The target is the RapH N-terminal domain-containing protein from Bacillus altitudinis.

Target sequence (residues unprefixed): MASIPSPVVAIKINEWYKHIKRFNVKEAQKLREEVRKEINVMEEDEQAVLYFQLMEFRHQLMTDYVQPSKEPLEKSDYLKAIEGQGKKMSAIILF

Starting antibody Fv (heavy chain H: and light chain L:, each numbered sequentially): VH: QVQLQQSDAELVKPGASVKISCKASGYNVNIYEYHWVKQKPEQGLEWIGYINPLLGLKKYNEKFKGKATLTADKSSSTAYMQLNSLTSEDSAVYFCKMQTPYYWGQGTTLTVSS VL: DIVMTQSQKFMSTSLGNRVSVTCKASQNVEYFFAWFQQKPGQSPKTLIYSASKRYSGVPDRFTGSGSGTDFTLTINNVQSEDLAEYFCQQVDDLPETFGGGTKLEIK

All structures and binding effects described here were predicted by computation, not measured.

## Variant 1

The first variant combined H:Ile31→Tyr, H:His35→Gln, H:Asn52→Gln and L:Tyr31→Phe, and it ranked far lower than the starting design. Originally, H:Ile31 in CDR-H1 rested against the target's hydrophobic Val49 and Leu50, while its backbone and H:Asn52 both hydrogen-bonded to Gln53. L:Tyr31 lay against Ile4 and Val41, and H:His35 grazed Arg36. The variant could not be placed reliably on the target, and no single mutation could be blamed.

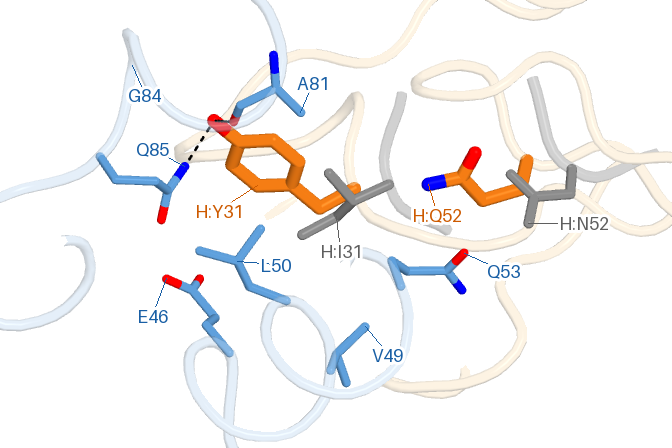
H:Ile31→Tyr and H:Asn52→Gln near Val49, Leu50 and Gln53, with old side chains gray, new ones orange and target residues blue. Dashes in these pictures mark polar contacts in a single prediction; the text goes by what most predictions agree on, which may be fewer bonds.

## Variant 2

In CDR-L2, L:Ser50→Thr and L:Ser52→Asn were predicted to weaken binding. L:Ser50 had hydrogen-bonded to the backbone of Ala2, which L:Ser52 only brushed. Larger side chains may have crowded this spot, but the new model was too uncertain to tell.

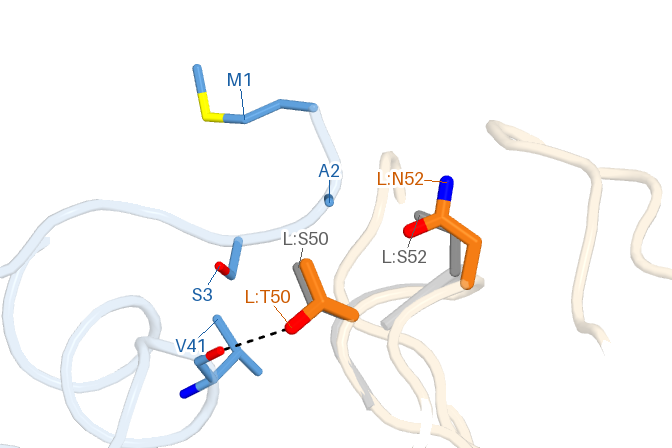
L:Ser50→Thr and L:Ser52→Asn near target Met1, Ala2 and Ser3.

## Variant 3

Together, H:Tyr50→Trp, H:Thr100→Ser, L:Tyr31→Phe and L:Asp92→Ser left the ranking about unchanged. H:Trp50 stayed against Arg36 without the tyrosine's hydrogen bond, and the salt bridge from L:Asp92 to Lys37 disappeared. Meanwhile, H:Ser100 gained a hydrogen bond to the Ile39 backbone, and L:Phe31 preserved the packing with Ile4 and Val41. Gains and losses may have cancelled, and the starting design remained the running best.

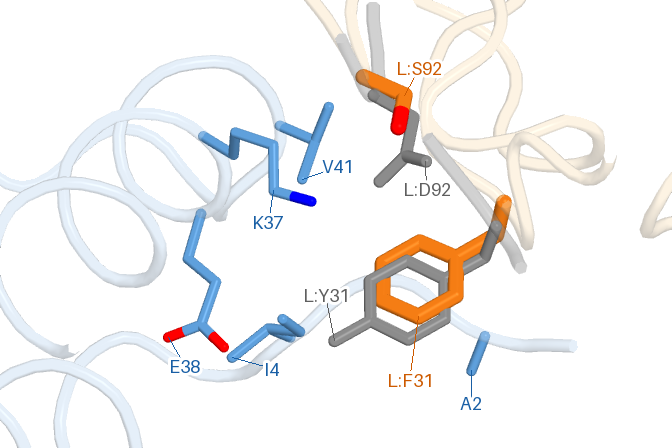
L:Tyr31→Phe and L:Asp92→Ser with target Ile4, Lys37 and Val41.

## Variant 4

With H:Ile31→Leu and H:Tyr32→Asp, the modelled interface deteriorated sharply. Both original residues had leaned on Val49, and the isoleucine also on Leu50. No trustworthy arrangement emerged for the variant. Altered branching or a charge beside this hydrophobic patch could each have been responsible.

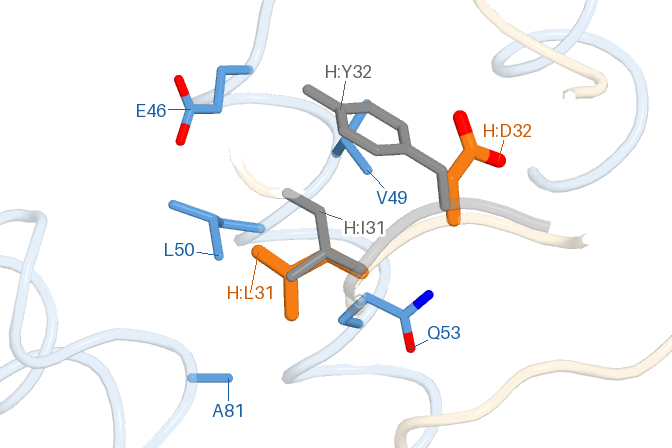
H:Ile31→Leu and H:Tyr32→Asp, overlaid on the earlier pose near target Val49 and Leu50.

## Variant 5

H:Ile31→Val alone gave a much poorer predicted binder. Valine is just one carbon shorter than isoleucine, yet the complex could no longer be modelled with confidence. This suggested that the Val49 and Leu50 patch needed isoleucine's particular reach and shape, beyond mere hydrophobicity.

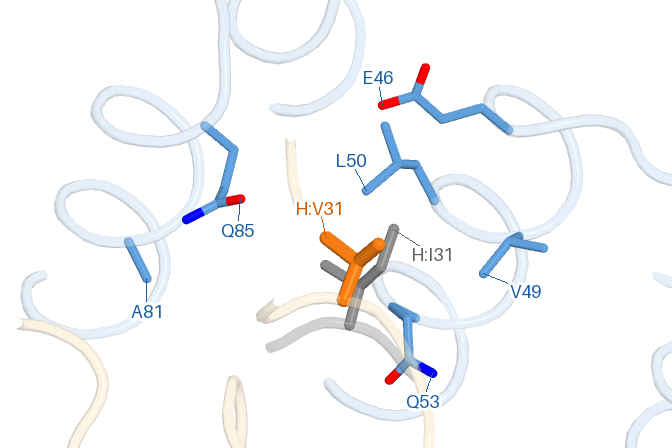
H:Ile31→Val beside target Val49, Leu50 and Gln53.

## Variant 6

L:Leu94→Phe, in CDR-L3, made little difference to predicted binding. The ring settled against Arg36, which leucine had hardly reached, and L:Glu96 gained a salt bridge to the same arginine. These extra contacts brought no evident benefit, and the mutation was not kept.

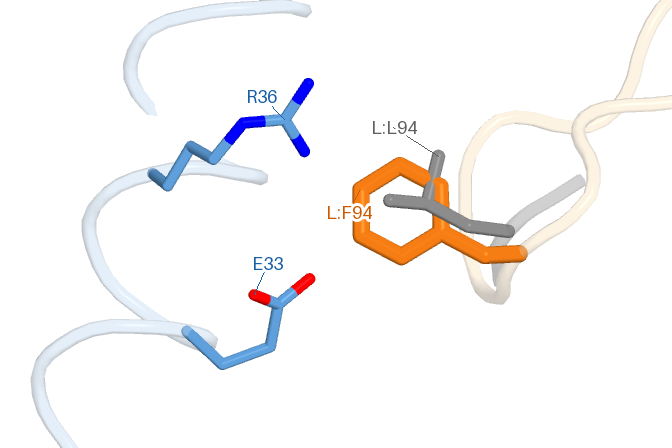
L:Leu94→Phe with target Glu33 and Arg36.

## Variant 7

With H:Gln99→Pro, H:Pro101→His, L:Ser52→Thr and L:Asp92→Asn, the modelled interaction got stronger. In CDR-H3, H:Pro99 retained the packing with Asn40, while H:His101 added a hydrogen bond to Glu44 that proline could not donate. L:Asn92 exchanged the Lys37 salt bridge for hydrogen bonds, and L:Thr52 remained peripheral. Elsewhere, L:Ser50 gained a hydrogen bond to the Val41 backbone, and L:Tyr55 lost one to Glu44. Credit could not be divided among the four mutations, and all entered the new running best.

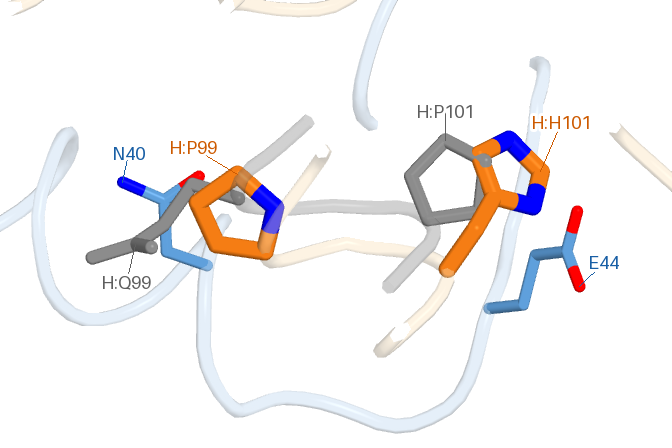
H:Pro101→His and H:Gln99→Pro beside target Asn40 and Glu44.

## Variant 8

The charge reversal L:Glu30→Arg, in CDR-L1, was predicted to strengthen binding and was carried forward. Glutamate had made no lasting contact, whereas arginine formed a salt bridge with Glu34. That pairing apparently outweighed both the nearby positive charge of Lys37 and the loss of a hydrogen bond between that lysine and L:Asn92.

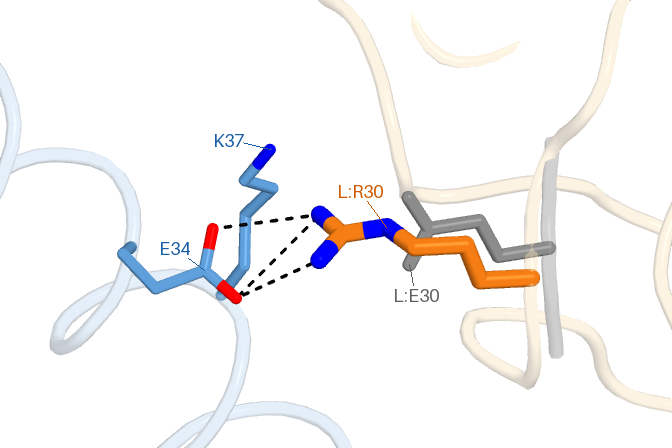
L:Glu30→Arg with target Glu34 and Lys37.

## Variant 9

The combination of H:Ile31→His, H:Thr100→Asn, L:Tyr49→Phe and L:Asn92→Gln ranked lower than the running best. H:His31 still met Leu50 and Gln53 but lost Val49, and H:Leu54 came away from Ala81. H:Asn100 gained a hydrogen bond to the Ile39 backbone, while both light-chain positions kept their contacts. Poorer coverage of Val49 would fit the earlier sensitivity of H:Ile31, although this variant did not isolate it.

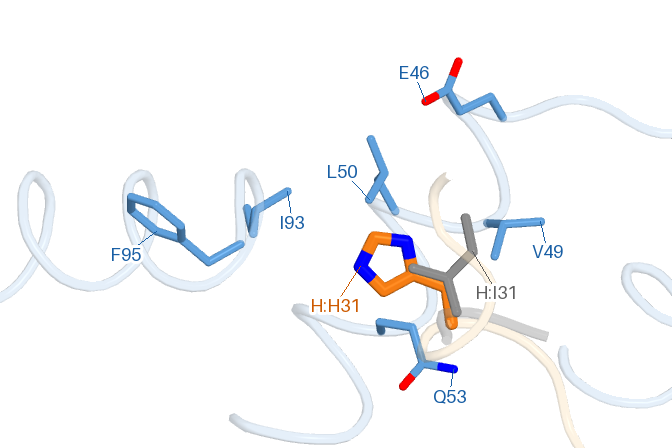
H:Ile31→His near target Val49, Leu50 and Gln53.

## Variant 10

L:Leu94→Phe returned on the updated running best and ranked about level with it. Again the ring turned a glancing contact with Arg36 into packing, while H:Tyr102 lost its packing with Val41. In neither background did the extra bulk help, and leucine stayed.

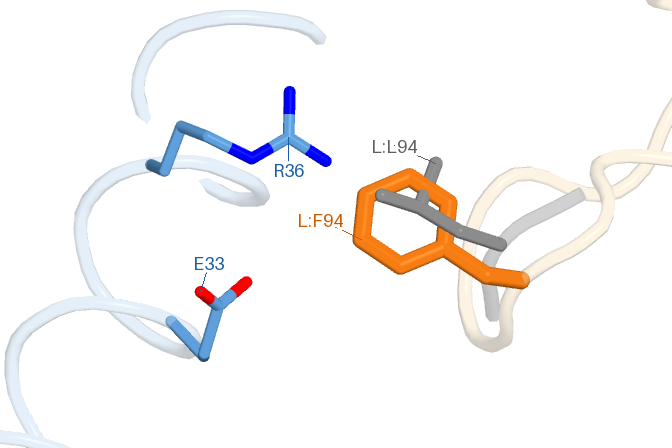
L:Leu94→Phe beside target Glu33 and Arg36.

## Variant 11

H:Tyr32→Arg, H:Tyr102→Lys, L:Arg30→Ser and L:Phe32→Leu made the modelled interaction much weaker. H:Tyr102 had hydrogen-bonded to the backbone of Asn40, Val41 and Met42, but lysine found no stable partner. L:Ser30 gave up the Glu34 salt bridge, and L:Leu32 held Lys37 and Val41 but lost Glu38. H:Arg32 traded Val49 packing for a salt bridge with Glu44, which apparently could not offset the combined losses.

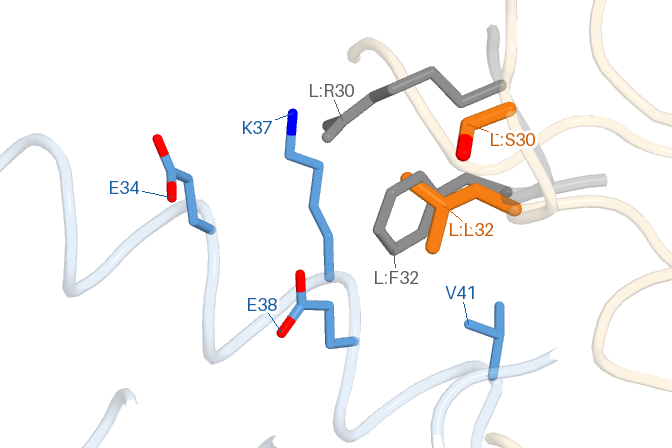
L:Phe32→Leu and L:Arg30→Ser with target Glu34, Lys37, Glu38 and Val41.

## Variant 12

H:Leu57→Phe in CDR-H2 came with L:Tyr49→Arg in the framework, and the modelled interface improved. Leucine had lain against Gln60 alone, whereas the broader ring also covered Arg32 and Glu56. L:Arg49 kept tyrosine's contact with Glu43, reached Met42, and hydrogen-bonded to Ser3 and the Val41 backbone. A long, positive hydrogen-bond donor plausibly suited this acidic loop. L:Tyr31 also gained a hydrogen bond to Glu38, though H:His101 lost its packing with Glu44. Either mutation could have contributed, and both joined the running best.

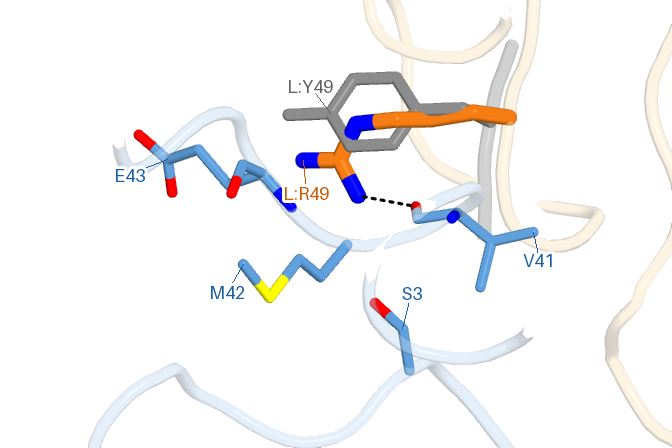
L:Tyr49→Arg among target Ser3, Val41, Met42 and Glu43.

## Variant 13

The reversion L:Arg49→Tyr, together with L:Lys53→Thr, L:Asn92→Tyr and L:Leu94→Phe, ranked far lower. L:Tyr49 rested on Val41 without arginine's hydrogen bonds, and L:Ser50 lost its own bond to the Val41 backbone. L:Thr53 picked up Ser3, L:Phe94 met Arg36, and L:Tyr92 kept its backbone bond to Lys37. The broken network around Val41 was a plausible cause, but the other mutations could not be excluded.

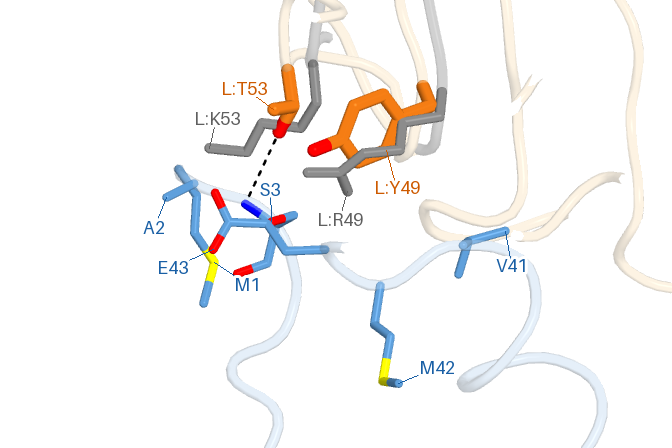
L:Arg49→Tyr and L:Lys53→Thr near target Ser3, Val41, Met42 and Glu43.

## Variant 14

On its own, L:Arg49→Ile produced a poorer predicted binder. The shorter, nonpolar side chain only skimmed Val41, losing the hydrogen bonds and the packing along Met42 and Glu43. New heavy-chain contacts with Gln85 and Glu44 did not compensate. This supported a contribution from arginine itself, probably through its reach and polar tip.

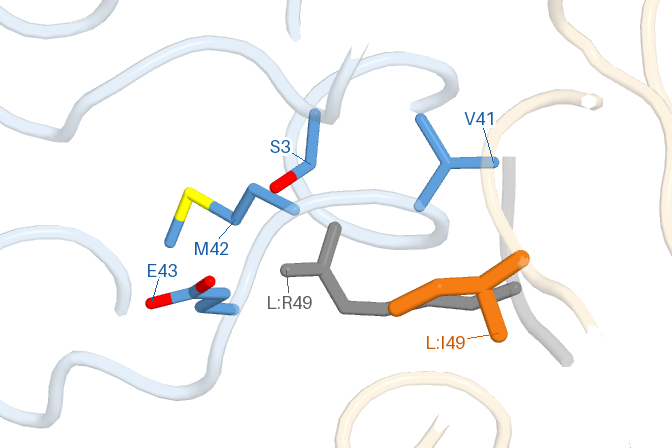
L:Arg49→Ile with target Ser3, Val41, Met42 and Glu43.

## Variant 15

H:Glu33→Asp and H:Pro99→Val were predicted to weaken binding. In CDR-H1, aspartate preserved the salt bridge to Arg36 but lost glutamate's packing there and its hydrogen bond to Asn40. H:Val99 touched Asn40 as proline had, while H:Asn52 lost its bond to Gln53. The shorter acid may have been unable to serve both partners, though its effect was not separated from valine's.

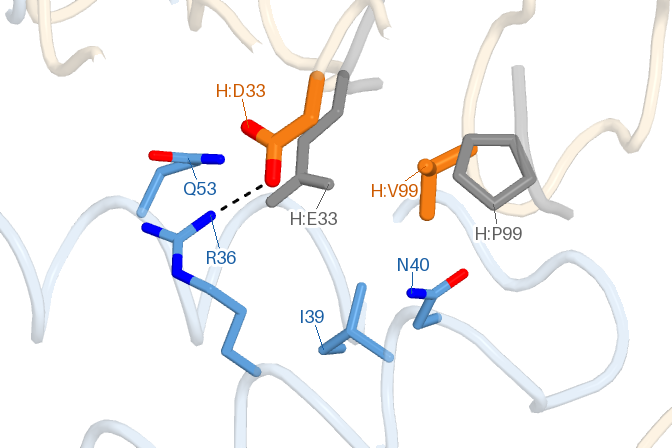
H:Glu33→Asp and H:Pro99→Val near target Arg36, Asn40 and Gln53.

## Variant 16

After H:Glu33→Tyr and L:Arg30→Gln, the modelled interaction became far weaker. The mutations removed the charges that had paired with Arg36 and Glu34, respectively. Losing those salt bridges was a likely explanation, but there was no dependable structure to confirm it.

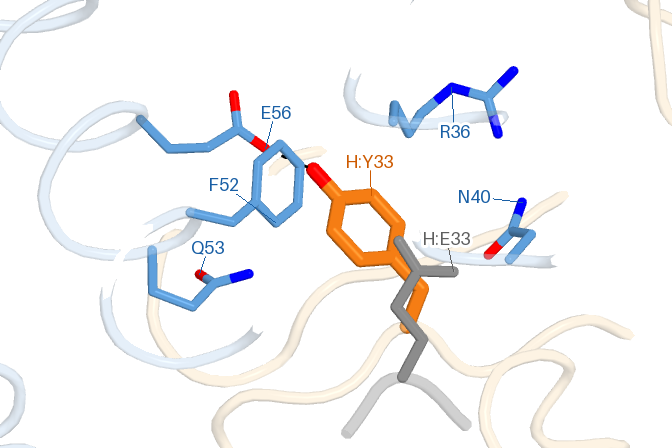
H:Glu33→Tyr beside target Arg36, Asn40 and Gln53.

## The resulting design

Variant 12 was the best overall. It carried H:Leu57→Phe, H:Gln99→Pro, H:Pro101→His, L:Glu30→Arg, L:Tyr49→Arg, L:Ser52→Thr and L:Asp92→Asn. It ranked far higher than the start, although its interface was predicted with only moderate confidence.

Final sequence: VH: QVQLQQSDAELVKPGASVKISCKASGYNVNIYEYHWVKQKPEQGLEWIGYINPLLGFKKYNEKFKGKATLTADKSSSTAYMQLNSLTSEDSAVYFCKMPTHYYWGQGTTLTVSS VL: DIVMTQSQKFMSTSLGNRVSVTCKASQNVRYFFAWFQQKPGQSPKTLIRSATKRYSGVPDRFTGSGSGTDFTLTINNVQSEDLAEYFCQQVNDLPETFGGGTKLEIK

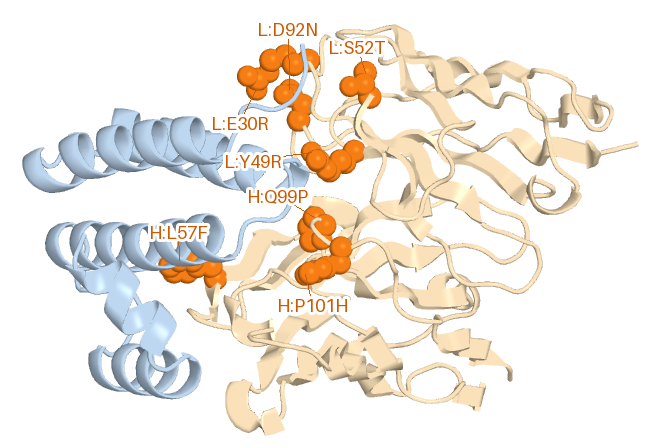
The final complex, with the target pale blue, the binder pale orange and side chains that differ from the start as orange spheres.

On the heavy chain, the predictions favored a closely fitted hydrophobic side chain, H:Ile31, against Val49 and Leu50. They also favored a long acid, H:Glu33, spanning Arg36 and Asn40, though that evidence came from paired mutations. On the light chain, single mutations supported two arginines: L:Arg30 opposite Glu34, and L:Arg49 reaching Ser3 and the loop from Val41 to Glu43. Grouped mutations pointed more tentatively to the aromatic rings of H:Tyr32, H:Phe57, H:Tyr102 and L:Phe32.

Extra bulk at L:Leu94 added contact without predicted benefit. The changes to avoid, by these predictions, were shortening or reshaping H:Ile31, removing the charged partners of Arg36 and Glu34, and giving up the hydrogen bonds to the backbone around Val41.